Mutating a nanobody against PilT

The target is the twitching motility protein PilT from Rickettsiales.

Target sequence: MKAVFDTNILIDYLSGNLLTYKELKLYKNPQISIITKMEILVGASKDNQEMIREFLDNFTIINLNEEIAEVTVGIRKEHKIKLPDAIIWATAKYSNSLLITRNTKDFPAQAPDIKIPYNI

Starting nanobody, numbered sequentially along the chain: EVQLVESGGGVVQPGRSLRLSCAASGFLIMFYYMHWVRQAPGKGLEWIGNISPRGTTYYNPSLKSLVTISRDDSTNTLYLQMNSLRAEDTAIYYCARQRVSLSGPSGGVFDYWGKGTLVTVSS

Computed backbone of the complex, before any changes:
Amino acid sequence: MKAVFDTNILIDYLSGNLLTYKELKLYKNPQISIITKMEILVGASKDNQEMIREFLDNFTIINLNEEIAEVTVGIRKEHKIKLPDAIIWATAKYSNSLLITRNTKDFPAQAPDIKIPYNI
Amino acid sequence: EVQLVESGGGVVQPGRSLRLSCAASGFLIMFYYMHWVRQAPGKGLEWIGNISPRGTTYYNPSLKSLVTISRDDSTNTLYLQMNSLRAEDTAIYYCARQRVSLSGPSGGVFDYWGKGTLVTVSS
Repeated sequence: MKAVFDTNILIDYLSGNLLTYKELKLYKNPQISIITKMEILVGASKDNQEMIREFLDNFTIINLNEEIAEVTVGIRKEHKIKLPDAIIWATAKYSNSLLITRNTKDFPAQAPDIKIPYNI
Repeated sequence: EVQLVESGGGVVQPGRSLRLSCAASGFLIMFYYMHWVRQAPGKGLEWIGNISPRGTTYYNPSLKSLVTISRDDSTNTLYLQMNSLRAEDTAIYYCARQRVSLSGPSGGVFDYWGKGTLVTVSS
């Protein structure tokens, strides 16, 4: 099974969360949206940019394309979620993957393609 | 918890080769710069080299021709291959994880170390 990891999961991992480690090891080819890469790099200091880029490069990074954009529009019409989150979820759908996230506030947790791996 | 456990040390004769292992748990080594460092008796720490998340290796120039760092992501294990061992290679060998942080100090900061494995090169 393939997985796209939401930004909050990567932040958990960088903070040393052992439950995140257990989730990441379940997937051979972990994936992230280009949106997640952007969000992580915005939060990284100048001195840490190269190290964080090295960390991110072992995820498969899925760029925004027209197919993902169309899926995003469908998500926005069906759900009241913010555009960045809609793009991340659309990326998972495009990639035939689970979305792994802790965001129960914005994502419908009962959706069959969304996984909440742990509670903090 | 994060743990690093070195193994493979022992007594070897000069000129022989030895491969050390560092088994990691609590994190995935593929996401971190991982380092080998050694300490000879009565001396300070000497950096041997590292491997980046992308798999790029860098070595102490004085040791470059004698060592190879590799990792196996499926077993979460870091390796140090040492060739043509000499008496001066007698040391405790440690593996260490480089800290990765968004905003705090990261470069040159090793946040976890193994207990070390002793290599004695003796005829």

Every structure and binding outcome described here comes from computational prediction rather than measurement.

The first candidate carries M30S in the nanobody's CDR1 loop, and the mutation is computed to be favorable. Met30 rests against the target's Asn58 and forms a backbone hydrogen bond to it. Serine keeps that bond and adds another through its hydroxyl, which apparently outweighs the loss of a backbone bond from the binder's Pro53 to the same asparagine. This candidate becomes the incumbent, the design on which further mutations are made.

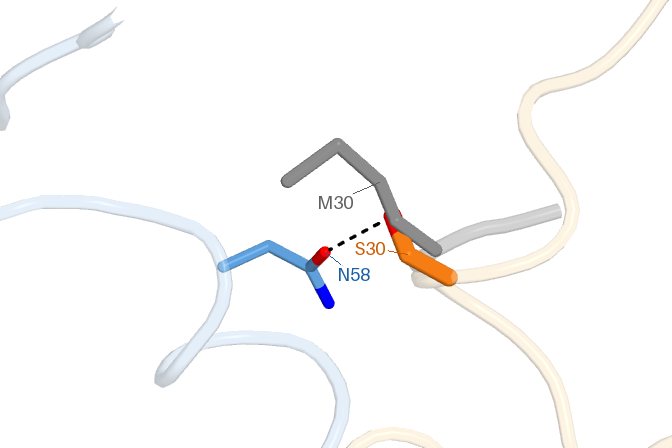
M30S beside target Asn58, with the old side chain in gray, the new one in orange and the target in blue. Here and below, any dashes link polar atoms that lie close in one sampled model; the text counts only contacts that most of the models share.

F31E, one position along, is predicted to be severely damaging. Phe31 nestles among the target's Tyr13, Phe55, Asn58 and Phe59, a largely aromatic group. With glutamate there, no reliable binding arrangement emerges. A likely reason is that a carboxylate is costly to withdraw from water and cannot replace the ring's broad nonpolar surface.

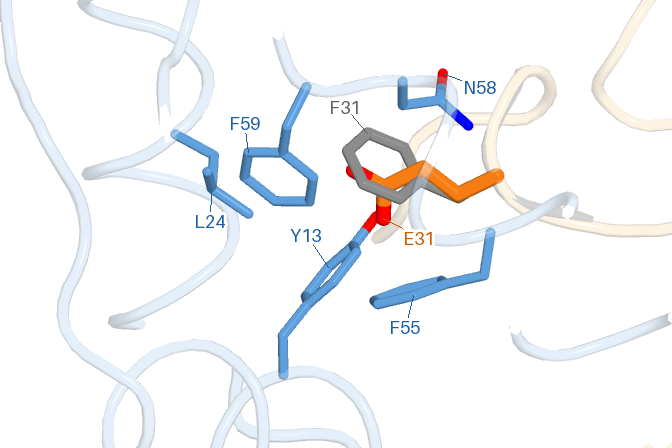
F31E laid onto the incumbent's pose, among target Tyr13, Leu24, Phe55, Asn58 and Phe59.

In CDR3, V100T is computed to be strongly unfavorable. Val100 lies against the target's Leu14 and Met51, whereas the threonine candidate cannot be placed on PilT with confidence. The two side chains have nearly the same shape, so the fault probably lies in putting a hydroxyl where the surroundings suit a methyl group.

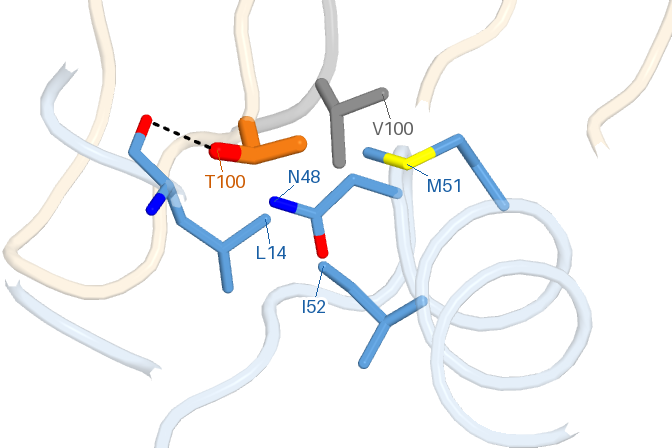
V100T with target Leu14, Asn48, Met51 and Ile52.

The CDR2 mutation S52R is predicted to be advantageous. Ser52 makes a hydrogen bond to the target's Glu54. The longer, positively charged arginine lies along Glu54 and forms salt bridges with both it and Glu50, one helical turn away. Elsewhere, the binder's Gln98 gains contact with target Met51, and its Ser106 gains a hydrogen bond to target Asn48. Arg52 joins Ser30 in the incumbent.

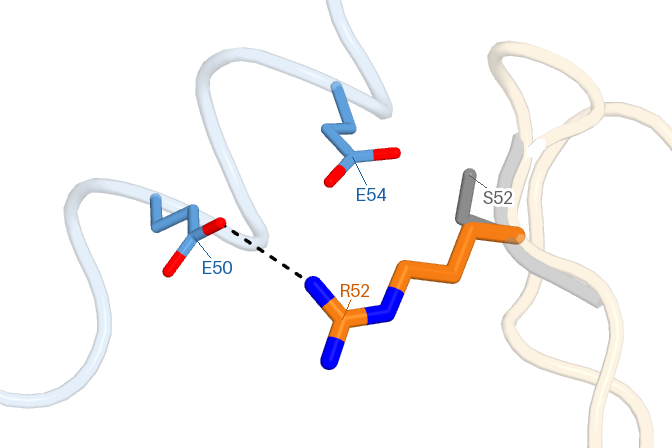
S52R beside target Glu50 and Glu54.

At the same position, R52K is predicted to be tolerated, with no clear gain or loss. Lysine keeps the salt bridge to target Glu50 and still touches Glu54, though without pairing with its charge. A long, positive side chain near this acidic patch seems to be enough. The incumbent retains arginine.

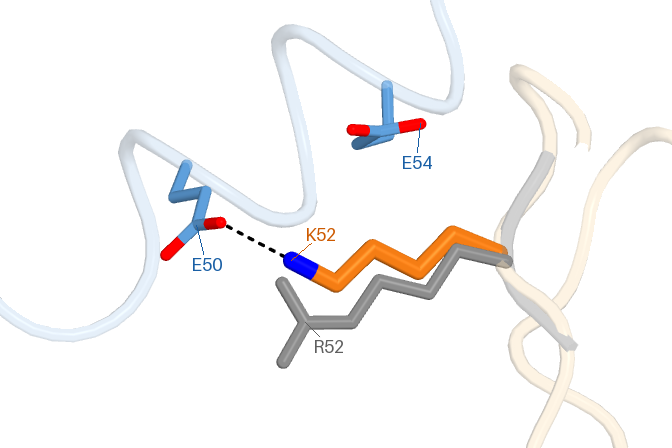
R52K beside target Glu50 and Glu54.

The next candidate, S101L in CDR3, is computed to be unfavorable. Both serine and leucine bond to the target's Asn48 through the backbone, so the larger side chain finds no new partner. The binder's Tyr32 settles against target Tyr13, but its Ser106 loses contact with target Met51. That loss, or the unused hydrophobic surface, may account for the result.

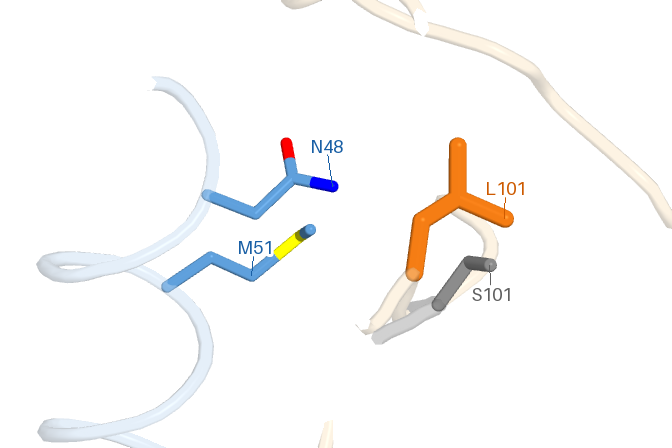
S101L near target Asn48 and Met51.

Enlarging a CDR1 ring with Y32W is computed to be neutral. In the incumbent, Tyr32 only grazes the target's Tyr13. Tryptophan makes fuller contact, and the binder's Val100 now reaches target Ile52 as well. The added packing brings no evident benefit, and Tyr32 stays.

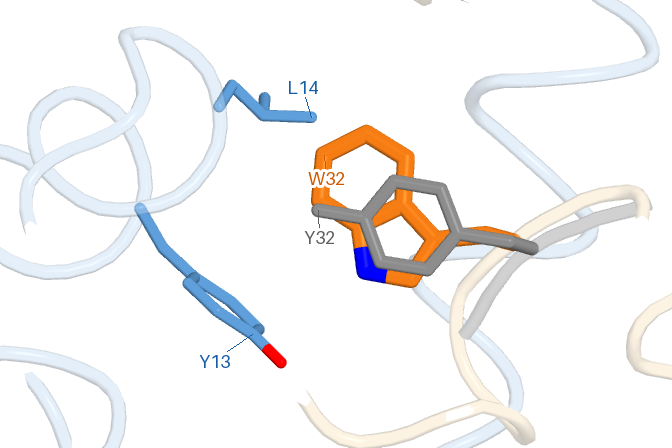
Y32W near target Tyr13 and Leu14.

Made together, S30L and S101R are predicted to be damaging. Leu30 trades serine's side-chain hydrogen bond to target Asn58 for simple packing, while Arg101 merely preserves the backbone bond to target Asn48. The binder's Leu28, Tyr32 and Pro53 pick up contacts with target Leu24, Tyr13 and Asn58, respectively, but these do not compensate. This candidate alone cannot show which mutation is responsible.

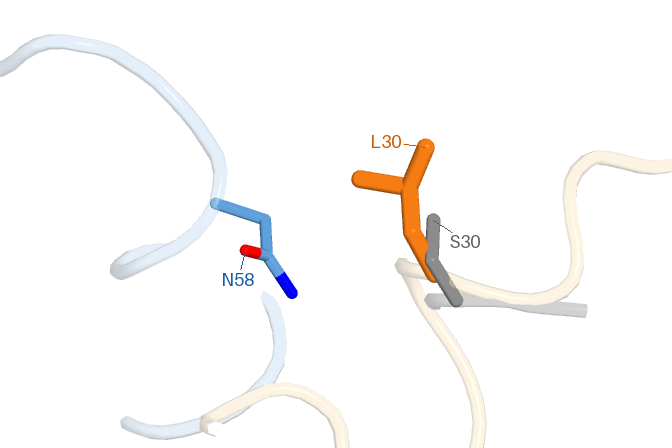
S30L, one mutation of the pair, beside target Asn58.

S106H, in CDR3, is computed to be unfavorable. The small serine hydrogen-bonds to the target's Asn48 and fits against Met51. Histidine gives up both interactions and leans on target Asp47 instead, suggesting that its ring is too bulky for the space that serine occupies.

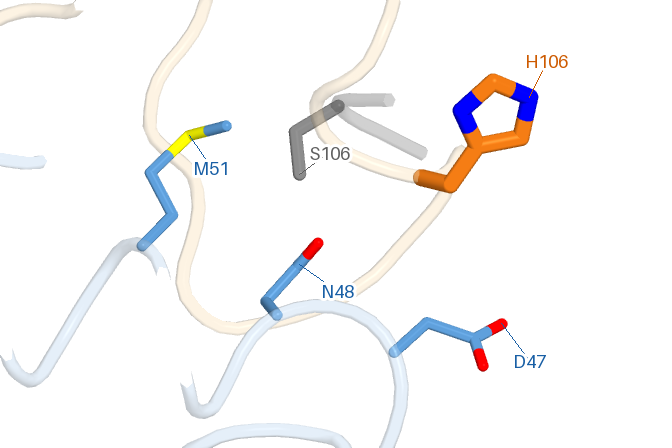
S106H with target Asp47, Asn48 and Met51.

In the same loop, L102D is predicted to be highly damaging. The Leu102 side chain sits among the target's Leu14, Ala44 and Ile52, while its backbone bonds to Ser45 and Asn48. The aspartate candidate yields no trustworthy model of the complex. Presumably a short, charged group cannot serve as the hydrophobic anchor that holds those backbone bonds in place.

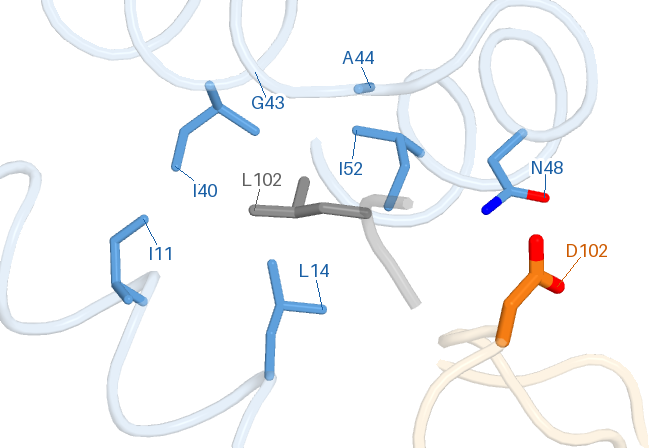
L102D laid onto the incumbent's pose, with target residues including Leu14, Ala44, Asn48 and Ile52.

Back in CDR1, F31L is computed to be markedly unfavorable. The contacts of Phe31 with target Tyr13, Phe55, Asn58 and Phe59 again give way to an uncertain binding geometry. Since leucine is nonpolar, an unwanted charge cannot explain both results at this position. The site appears to need the size or flat aromatic face of phenylalanine.

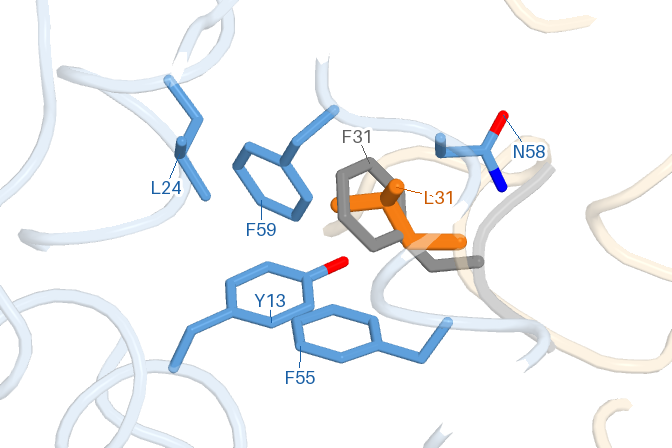
F31L among target Tyr13, Leu24, Phe55, Asn58 and Phe59.

On its own, S30L is predicted to be damaging. Leucine behaves much like the original methionine: it presses on target Asn58, keeps its backbone bond and lets the binder's Pro53 bond there too, but it has no hydroxyl to offer. Both comparisons point to a preference for a small hydrogen-bonding side chain. S30L could therefore explain the earlier double mutant's decline, although the effect of S101R remains unknown.

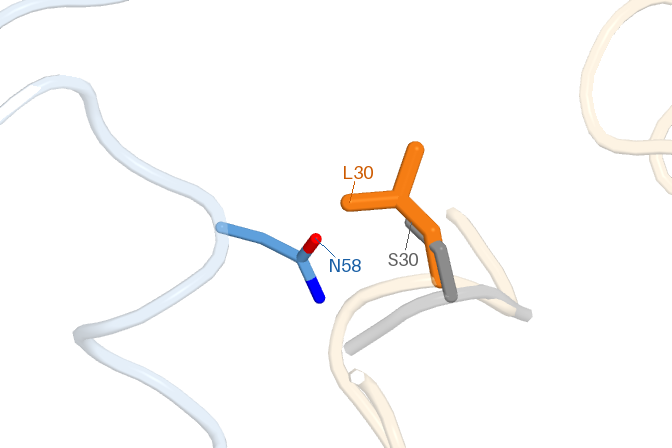
S30L as a single mutation beside target Asn58.

Another candidate combines L28F in CDR1 with S103D in CDR3, and the pair is computed to be favorable. Leu28 touches the target's Tyr21 and makes a backbone hydrogen bond to Tyr13. Phenylalanine keeps that bond and spreads across target Tyr13, Tyr21, Leu24 and Lys25, while the binder's Tyr32 also closes in on Tyr13. Asp103, like the serine before it, only skims target Ser45 and Asn48, now brushing Gly43 too. The broader aromatic packing is a plausible explanation, but neither mutation is tested alone. Both pass into the incumbent.

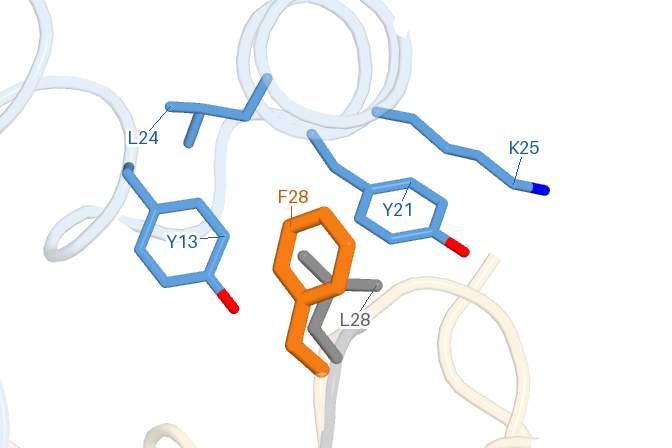
L28F with target Tyr13, Tyr21, Leu24 and Lys25.

On this background, Y32D is predicted to be damaging. Tyr32 now both lies against target Tyr13 and hydrogen-bonds to it, whereas aspartate scarcely reaches it. The binder's Ser106 also loses its bond to target Asn48. New contacts from binder Arg99 to the target's Leu14 backbone, and from binder Val100 to target Ile52 and Phe55, do not make up the difference. Given the earlier tolerance of tryptophan, position 32 seems to prefer an aromatic ring.

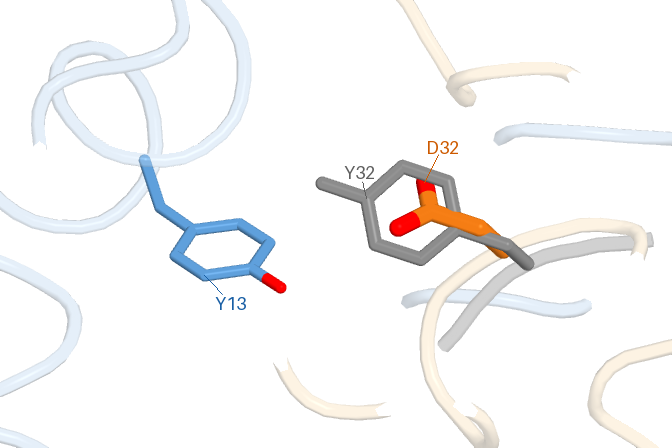
Y32D beside target Tyr13.

The CDR3 mutation G104P is computed to be strongly unfavorable. Gly104 makes a backbone hydrogen bond to the target's Asn48, while proline, which has no amide hydrogen and restricts the backbone, rests on target Ser45 instead. The binder's Asp103 gains a backbone bond to Asn48, but its Leu102 and Ser106 lose their bonds to that residue, and Ser106 also leaves target Met51. Proline probably reshapes the loop and so disrupts several interactions at once.

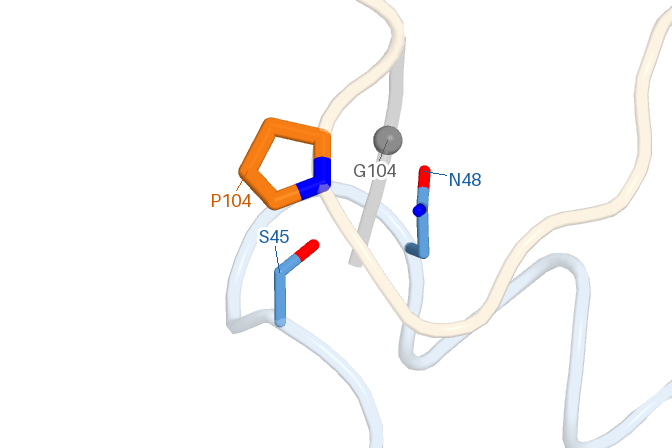
G104P with target Ser45 and Asn48.

The best design overall carries L28F, S52R, M30S and S103D. It is computed to be far more favorable than the starting nanobody, and its interface is predicted with confidence.

Final sequence: EVQLVESGGGVVQPGRSLRLSCAASGFFISFYYMHWVRQAPGKGLEWIGNIRPRGTTYYNPSLKSLVTISRDDSTNTLYLQMNSLRAEDTAIYYCARQRVSLDGPSGGVFDYWGKGTLVTVSS

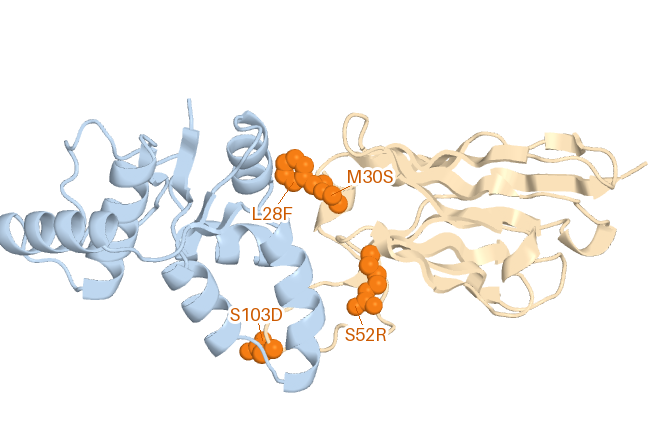
The final complex, with PilT in pale blue, the nanobody in pale orange and the side chains that differ from the start as orange spheres.

Against PilT, the predictions favor a binder with well-fitted nonpolar anchors: Phe31 in the aromatic cluster of target Tyr13, Phe55 and Phe59, and Val100 and Leu102 on the patch around target Leu14, Met51 and Ile52. An aromatic residue at binder position 32 supports these anchors, and Phe28 may extend them, although it is assessed only alongside Asp103. The polar parts of the site are best matched by serine at 30 for target Asn58, arginine or lysine at 52 for target Glu50 and Glu54, and the small Ser101, Gly104 and Ser106 around target Asn48. The changes to avoid, according to these models, are polar or charged groups at the anchors, loss of the ring at 31 or 32, bulky side chains at 30, 101 or 106, and proline at 104.